A nanobody against a Roadblock/LC7 domain protein

The starting design is a nanobody that lays its CDR3 loop along a strand of the target, a Roadblock/LC7 domain-containing protein from unclassified Nitrososphaerota. All structures and binding effects here are predicted by computation, and none is measured in a laboratory.

Target: MLEVPKNIEPGFFCDKSILEHGIEFIGLINKRGRMEGAIFNNDINLTGERKEMYMMELRLQSSMQSDFDSELGPVSYNVTERGKSKFVSILNFPYIVLAIMKKSKDHIAVIGKIKTALRNFQNFNQESTVQKSGQV

Starting nanobody: QVQLQESGGGLVQPGGSLRLSCAASGSFLSINSMGWYRQDPGKGRELVALIYSDGSIKYAGSVKGRFTISRDNAKNTVYLEMSSLKPEDTAVYYCEAVFEMARNIYQEFWGQGTQVTVSS

Backbone model:
Amino acid sequence: MLEVPKNIEPGFFCDKSILEHGIEFIGLINKRGRMEGAIFNNDINLTGERKEMYMMELRLQSSMQSDFDSELGPVSYNVTERGKSKFVSILNFPYIVLAIMKKSKDHIAVIGKIKTALRNFQNFNQESTVQKSGQV
Amino acid sequence: QVQLQESGGGLVQPGGSLRLSCAASGSFLSINSMGWYRQDPGKGRELVALIYSDGSIKYAGSVKGRFTISRDNAKNTVYLEMSSLKPEDTAVYYCEAVFEMARNIYQEFWGQGTQVTVSS
Repeated sequence: MLEVPKNIEPGFFCDKSILEHGIEFIGLINKRGRMEGAIFNNDINLTGERKEMYMMELRLQSSMQSDFDSELGPVSYNVTERGKSKFVSILNFPYIVLAIMKKSKDHIAVIGKIKTALRNFQNFNQESTVQKSGQV
Repeated sequence: QVQLQESGGGLVQPGGSLRLSCAASGSFLSINSMGWYRQDPGKGRELVALIYSDGSIKYAGSVKGRFTISRDNAKNTVYLEMSSLKPEDTAVYYCEAVFEMARNIYQEFWGQGTQVTVSS
């Protein structure tokens, strides 16, 4: 399986092309349970304190799951199927990548596309940085 | 709430011209991109033209040289000047925009669509 890049930048989420893979919402949750960046065409149906509580619960779930990492290996992702949607959390310490898609989507395929998009974005940013610093 | 208000569609003869406009209104921090997609019945939406916040522009190959996208930043409005229209340009045209709603939080919005029909 492809690994999620370790140095995800919040600016990644200004690129709408990631929504082309059947993703309705994708966002980056930091270790304090806050959304550092996101892009969506259909937001999470939670507002205010409820949205913050949900993000914190994802962090707590990740922390509790890690108690068994030495025996079972680290968690790669979780999938929660709800009435209309699948909520996918991809674990890449210190971040959680949350993606929401319709129940009919193949979450394994979509997770692969997310990981590829994140890797391509990181590589593009590295090339841009070298180009700026390497001139003259 | 953000709204996209489209206008300018209609029926036109082959070789004719139309101008579409799309005005954005509502509460947002900035406009990341605005543009146009089109859709035939039963098919997916395909890109026509996009203009990004830095002023860069992208066109579909099938419309390059015939269509021109422009933006009025004071009015948060994007225009699509369509010339040399062909029957294959017949479609529902949708305004699409991505707004920064809060710092690093982006949302894509779609207009309701406007019909463009090119027929002899």

Numbering runs sequentially along each chain, without an antibody scheme. The binder's Asn104, Tyr106 and Glu108 pair their backbones with target Ala38 and Phe40, much as strands do in a sheet. Binder Ile105 and Gln107 lie against Phe40, while Tyr106 reaches target Phe13, Cys14 and Ile39. Nearby, the target's helical Lys16 sits among binder Tyr37, Leu50, Val98 and Glu96, forming a salt bridge with the last. Each mutant is compared with the incumbent, the best design so far, and its substitutions are all in the binder.

What follows from changing asparagine 32 to serine, leucine 50 to lysine, asparagine 104 to serine and tyrosine 106 to leucine? The mutant scores far below the starting design, with no reliable placement on the target. Leu50 in CDR2 borders target Lys16, so a lysine there may bring like charges together, although the other substitutions could also contribute.

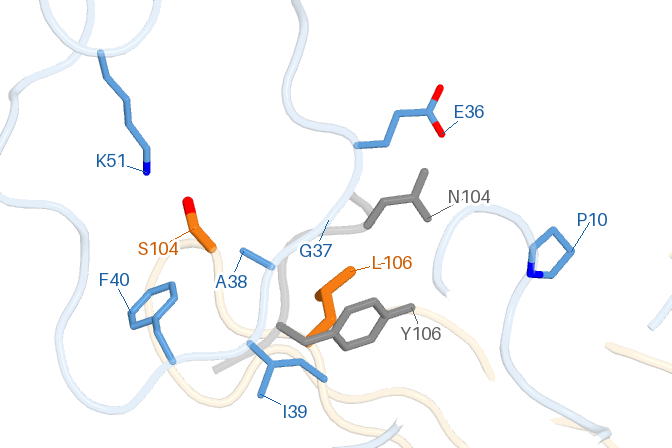
Tyrosine 106 to leucine and asparagine 104 to serine near target Pro10, Ala38 and Ile39, with old side chains gray, new ones orange and target residues blue. Each close-up shows one of several predicted models, with close polar atoms joined by dashes; the text follows the consensus of the predictions, so the two can differ.

How does glutamate 96 to serine fare alongside glutamate 108 to tyrosine? The modelled interface deteriorates. Ser96 loses the salt bridge to target Lys16. Tyr108 keeps its backbone bond to Phe40 but leaves Leu19 and Asn41 for Ile39. The binder shifts, and although its Trp110 gains a hydrogen bond to Asn41, its Tyr37 releases Lys16 and its Asn32 releases Cys14. Stripping the lysine of polar partners is a plausible cost.

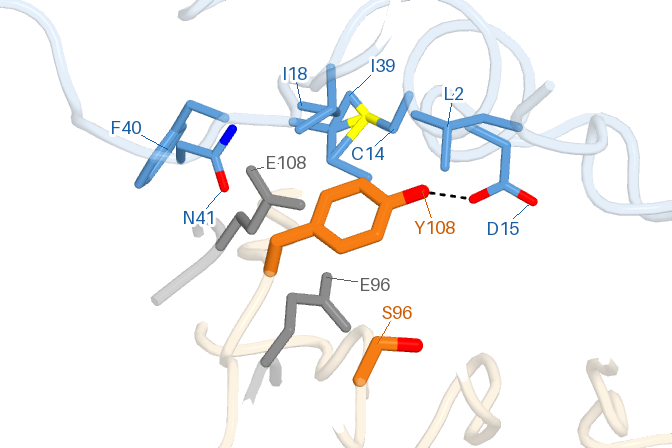
Glutamate 108 to tyrosine and glutamate 96 to serine, with target Ile39, Phe40 and Asn41.

Suppose asparagine 32 goes to alanine and tyrosine 106 to isoleucine? The pair is computed to be strongly unfavorable, and the binding geometry becomes uncertain. In CDR1, alanine cannot make Asn32's side-chain hydrogen bond to the target Cys14 backbone, and branched isoleucine may fit poorly where the flat ring lies.

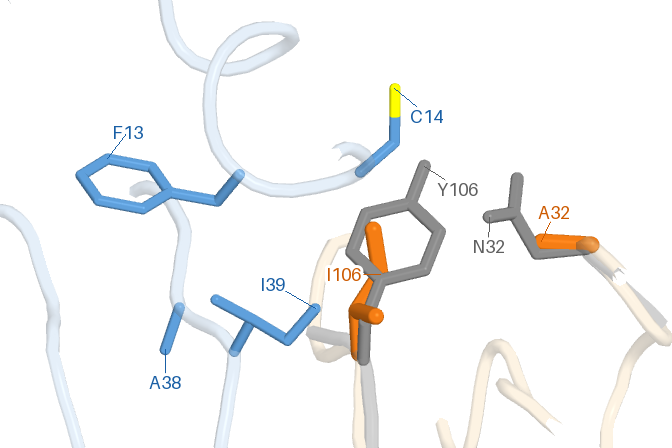
Tyrosine 106 to isoleucine and asparagine 32 to alanine, overlaid on the incumbent's pose near target Phe13 and Cys14.

What if tyrosine 106 to isoleucine comes with glutamate 96 to tryptophan? This mutant falls far below the incumbent and has no dependable pose. Tryptophan puts a bulky ring where a carboxylate meets target Lys16. Isoleucine 106 is shared with the previous mutant, which makes it suspect without isolating it.

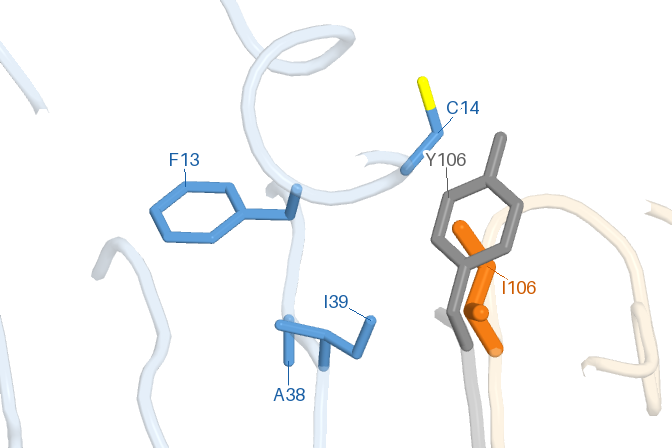
Tyrosine 106 to isoleucine, overlaid on the incumbent's pose beside target Phe13, Cys14 and Ile39.

What comes of leucine 50 to methionine, valine 98 to aspartate, tyrosine 106 to phenylalanine and glutamate 108 to leucine? The modelled interface deteriorates sharply, leaving no trustworthy contacts to read. Aspartate might seem a natural partner for target Lys16, but Val98 offers nonpolar contact there, and a partly buried charge can be costly.

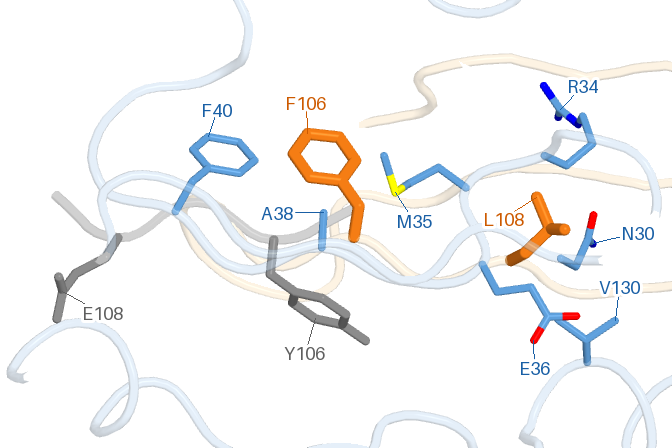
Tyrosine 106 to phenylalanine and glutamate 108 to leucine, with target Met35, Ala38 and Phe40.

Where do isoleucine 105 to methionine and glutamate 108 to glycine leave the design? It scores far lower, and the model cannot place it with confidence. Ile105 covers target Gly37, Ala38 and Phe40, while Glu108 meets Leu19 and Asn41. Both replacements are more flexible, which may loosen the paired strand.

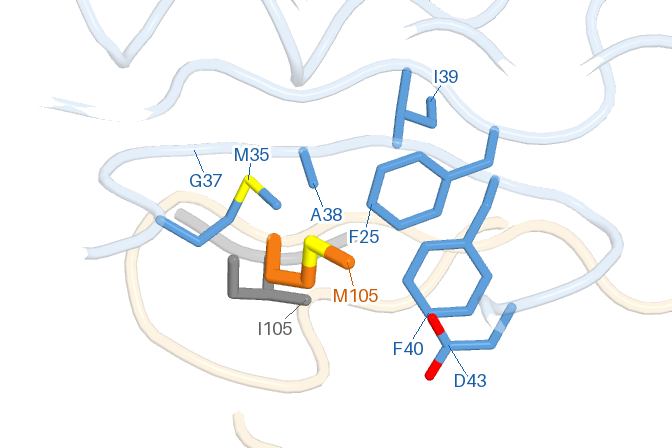
Isoleucine 105 to methionine, overlaid on the incumbent's pose near target Gly37, Ala38 and Phe40.

How about leucine 50 to valine, glutamate 96 to alanine, asparagine 104 to threonine and isoleucine 105 to proline? The combination is computed to be very unfavorable, with no settled pose. Alanine gives up the salt bridge to target Lys16, and proline restricts the backbone in the middle of the pairing segment. Either could be damaging.

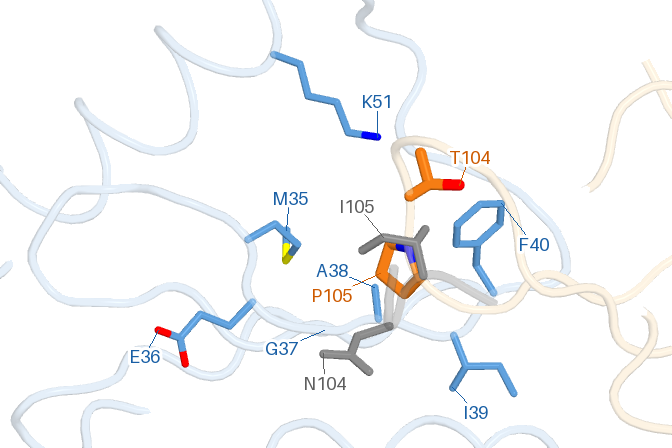
Isoleucine 105 to proline and asparagine 104 to threonine, overlaid on the incumbent's pose along target Glu36 to Phe40.

What happens with leucine 50 to tyrosine, glutamate 96 to proline, asparagine 104 to histidine and tyrosine 106 to methionine? The score drops far below the incumbent's, and the docking is unreliable. Proline offers target Lys16 no polar side chain and may distort the strand leading into CDR3, while tyrosine at 50 may crowd the same lysine.

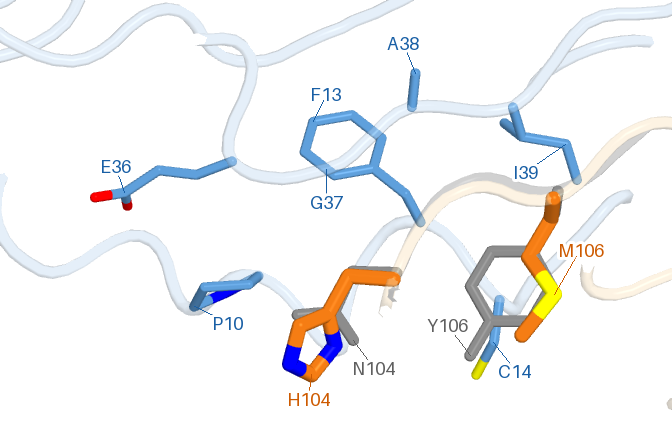
Tyrosine 106 to methionine and asparagine 104 to histidine, overlaid on the incumbent's pose near target Pro10, Phe13 and Ile39.

Consider valine 98 to alanine, asparagine 104 to alanine, tyrosine 106 to asparagine and glutamine 107 to isoleucine: what results? The modelled interface deteriorates severely and no clear arrangement emerges. Smaller side chains at 98, 104 and 106 probably leave less surface against target Lys16, Pro10 and Ile39, respectively.

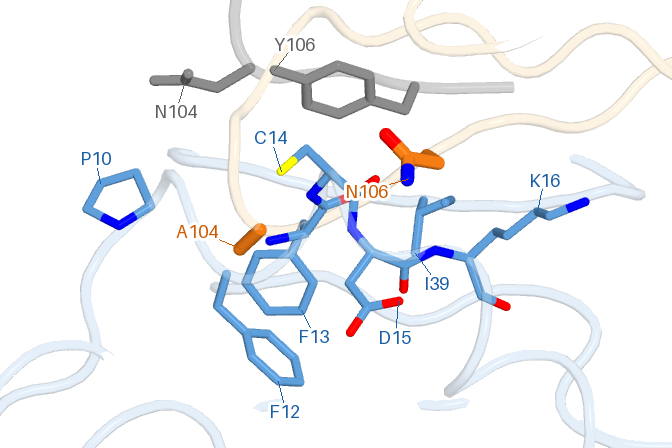
Tyrosine 106 to asparagine and asparagine 104 to alanine, overlaid on the incumbent's pose near target Pro10, Cys14 and Ile39.

What is the effect of glutamate 96 to phenylalanine with tyrosine 106 to phenylalanine? It is computed to be highly unfavorable, and the binder's position is left in doubt. Position 106 loses only a hydroxyl, whereas 96 loses its charge partnership with target Lys16, making 96 the likelier cause.

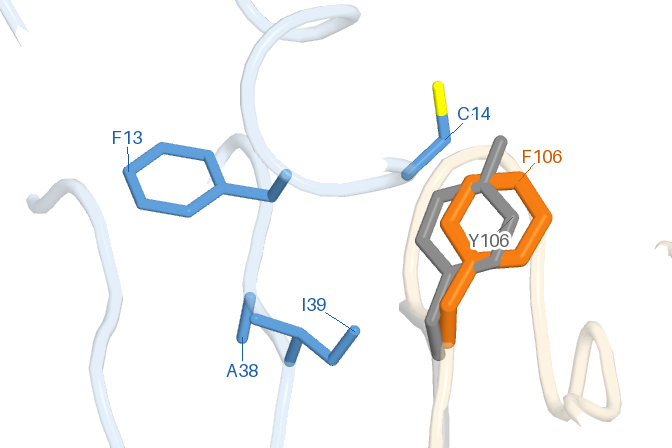
Tyrosine 106 to phenylalanine, overlaid on the incumbent's pose beside target Phe13, Cys14 and Ile39.

What do glutamate 96 to asparagine, phenylalanine 99 to isoleucine, arginine 103 to proline and glutamate 108 to glutamine do together? The modelled interface improves, and this mutant becomes the incumbent. Asn96 replaces the salt bridge with a hydrogen bond to target Lys16. Gln108 retains its Leu19 contact and Phe40 backbone bond, and now hydrogen-bonds to Lys16 and Asn41. Binder Gln107 gains a bond to the Asn41 backbone, while Leu50 draws away from Lys16. Ile99, like its predecessor, makes no lasting contact, and Pro103 only grazes target Glu36. Neutral amides, which both donate and accept hydrogen bonds, appear able to serve the lysine without a negative charge, though no one substitution can take the credit.

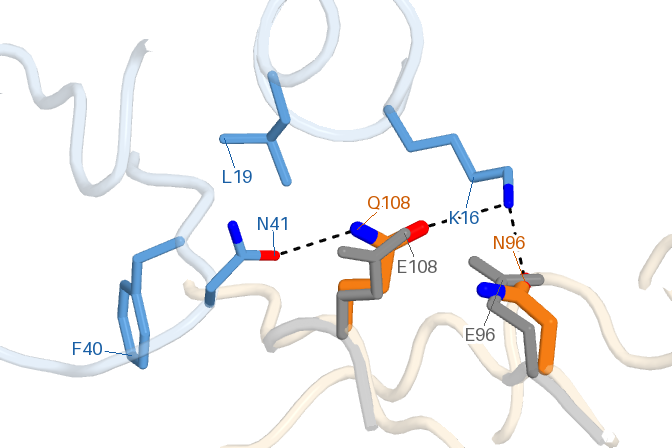
Glutamate 108 to glutamine and glutamate 96 to asparagine, with target Lys16, Leu19, Phe40 and Asn41.

From this incumbent, what about proline 103 to arginine with tyrosine 106 to methionine? The mutant scores about level with it and is not carried forward. Arg103 stays clear of the target. Met106 gives up target Phe13 and Cys14 but keeps Ile39 and the backbone bonds to Ala38 and Phe40. This suggests that the ring is dispensable here, and that methionine alone may not explain the poor showing of the earlier mutant containing it.

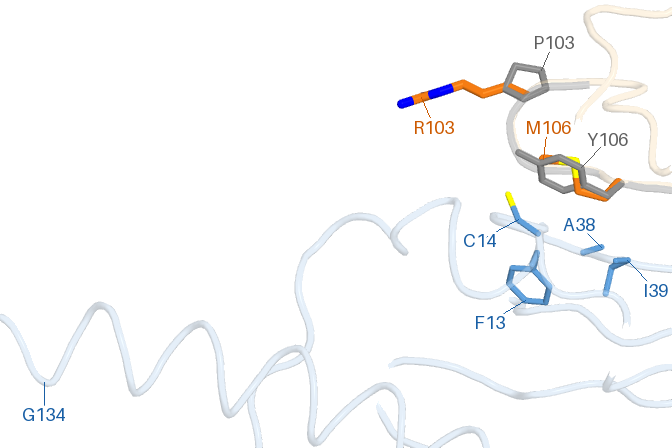
Tyrosine 106 to methionine and proline 103 to arginine, with target Phe13, Cys14, Ala38 and Ile39.

How do isoleucine 105 to valine and tyrosine 106 to phenylalanine compare? They score below the incumbent, and the binder shifts. Phe106 preserves the tyrosine's contacts, but the shorter Val105 touches only target Phe40, losing Gly37 and Ala38. The reduced coverage at 105 seems the more probable cost.

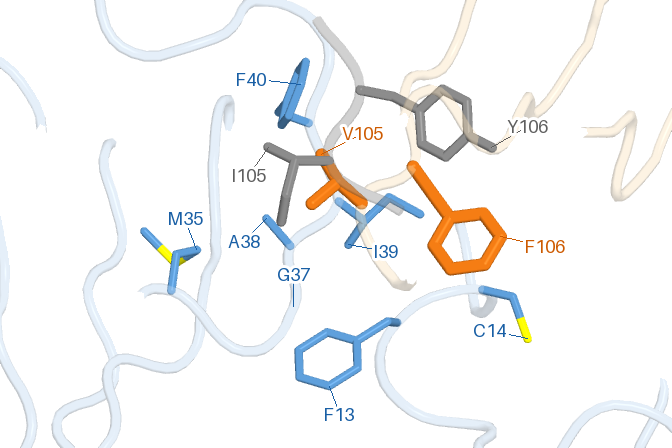
Tyrosine 106 to phenylalanine and isoleucine 105 to valine, with target Gly37, Ala38, Ile39 and Phe40.

What does asparagine 32 to serine bring when joined by valine 98 to leucine? The pair is computed to be favorable, and both substitutions enter the new incumbent. Ser32 trades the bond to the target Cys14 backbone for one to Glu9, and the longer Leu98 reaches Glu9 as well as Lys16. As the pose adjusts, binder Tyr106 moves from Cys14 to Glu9, and Asn104 gains a hydrogen bond to the target Glu36 backbone. Engaging the Glu9 loop plausibly accounts for the gain. Ser32 also appeared in the first mutant, so its value apparently depends on its company.

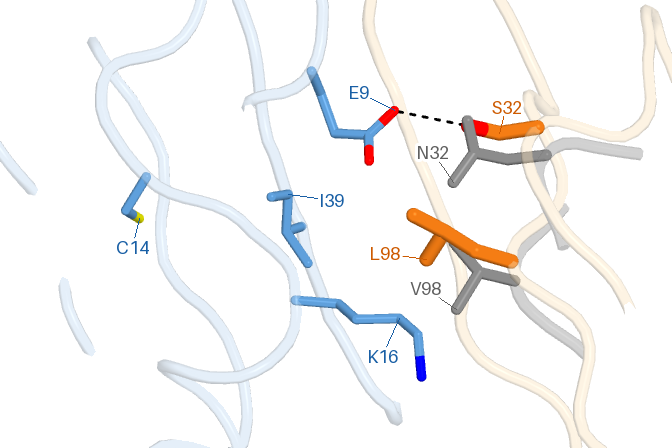
Valine 98 to leucine and asparagine 32 to serine, with target Glu9, Cys14 and Lys16.

And leucine 50 to asparagine, tyrosine 52 to leucine, leucine 98 to methionine and tyrosine 106 to arginine? The modelled interface deteriorates greatly, and the pose cannot be trusted. Binder Tyr52 in CDR2 now rests against target Asn7, a contact leucine may not reproduce. Arginine could in principle pair with Glu9, but it also brings charge next to nonpolar Ile39.

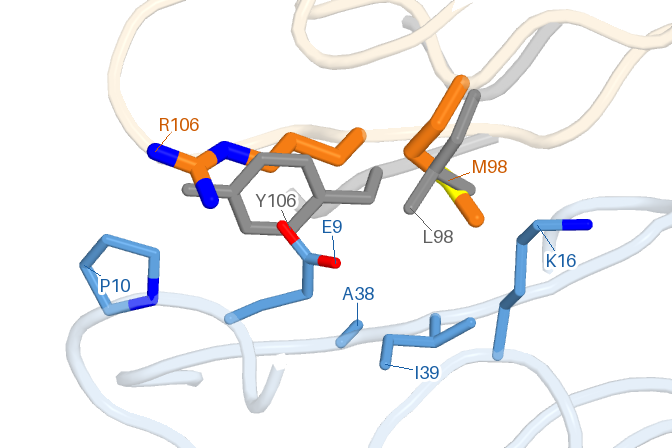
Tyrosine 106 to arginine and leucine 98 to methionine, overlaid on the incumbent's pose near target Glu9, Lys16 and Ile39.

What becomes of the design with asparagine 96 to tryptophan, asparagine 104 to valine, tyrosine 106 to valine and glutamine 107 to glutamate? It scores far beneath the incumbent, with no credible docking. Tryptophan cannot replace the amide's hydrogen bond to target Lys16, and valine at 104 has no polar group for the Glu36 backbone. Those losses may matter, but the individual effects are unresolved.

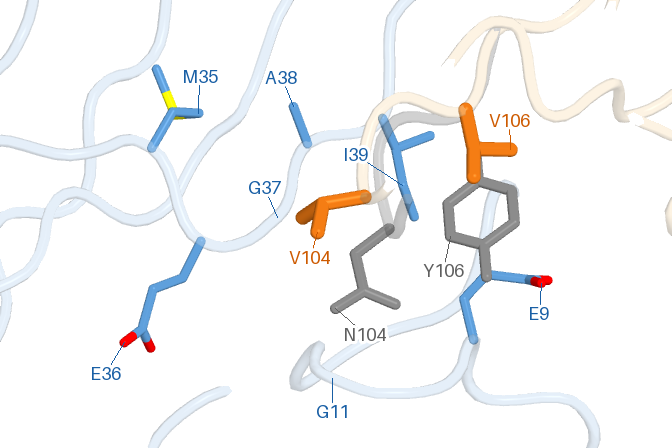
Tyrosine 106 to valine and asparagine 104 to valine, overlaid on the incumbent's pose near target Glu9, Glu36 and Ile39.

The best design overall scores above the start and has a confidently predicted interface. It carries Ser32, Asn96, Leu98, Ile99, Pro103 and Gln108.

Final nanobody: QVQLQESGGGLVQPGGSLRLSCAASGSFLSISSMGWYRQDPGKGRELVALIYSDGSIKYAGSVKGRFTISRDNAKNTVYLEMSSLKPEDTAVYYCNALIEMAPNIYQQFWGQGTQVTVSS

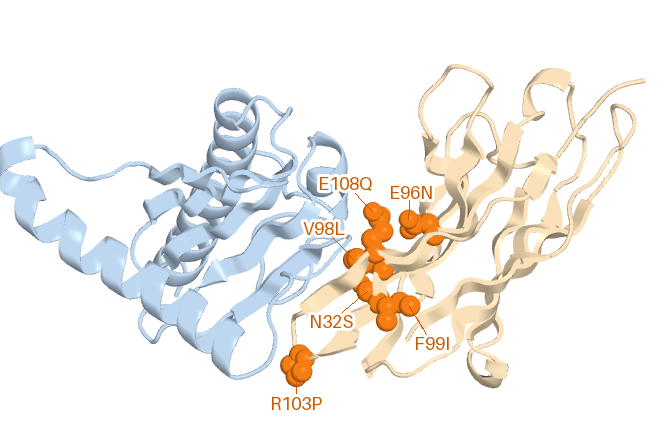
The final complex, with the target pale blue, the binder pale orange and the side chains that differ from the start as orange spheres.

The predictions favor a binder whose positions 104 to 108 pair with the target strand at Ala38 and Phe40. They favor asparagine at 104 for the Glu36 backbone, isoleucine at 105 to cover Gly37, Ala38 and Phe40, and glutamine at 107 for Phe40 and Asn41. Position 106 suits a sizeable uncharged side chain against Ile39, with tyrosine retained and methionine apparently tolerated. Target Lys16 is best served by hydrogen-bonding partners, here binder Tyr37, Asn96 and Gln108, while Ser32 and Leu98 together engage Glu9.

The same predictions argue against nonpolar or aromatic residues at 96, replacing Ile105, and short, branched or charged side chains at 106. Since every substitution comes in combination with others, these preferences remain inferences.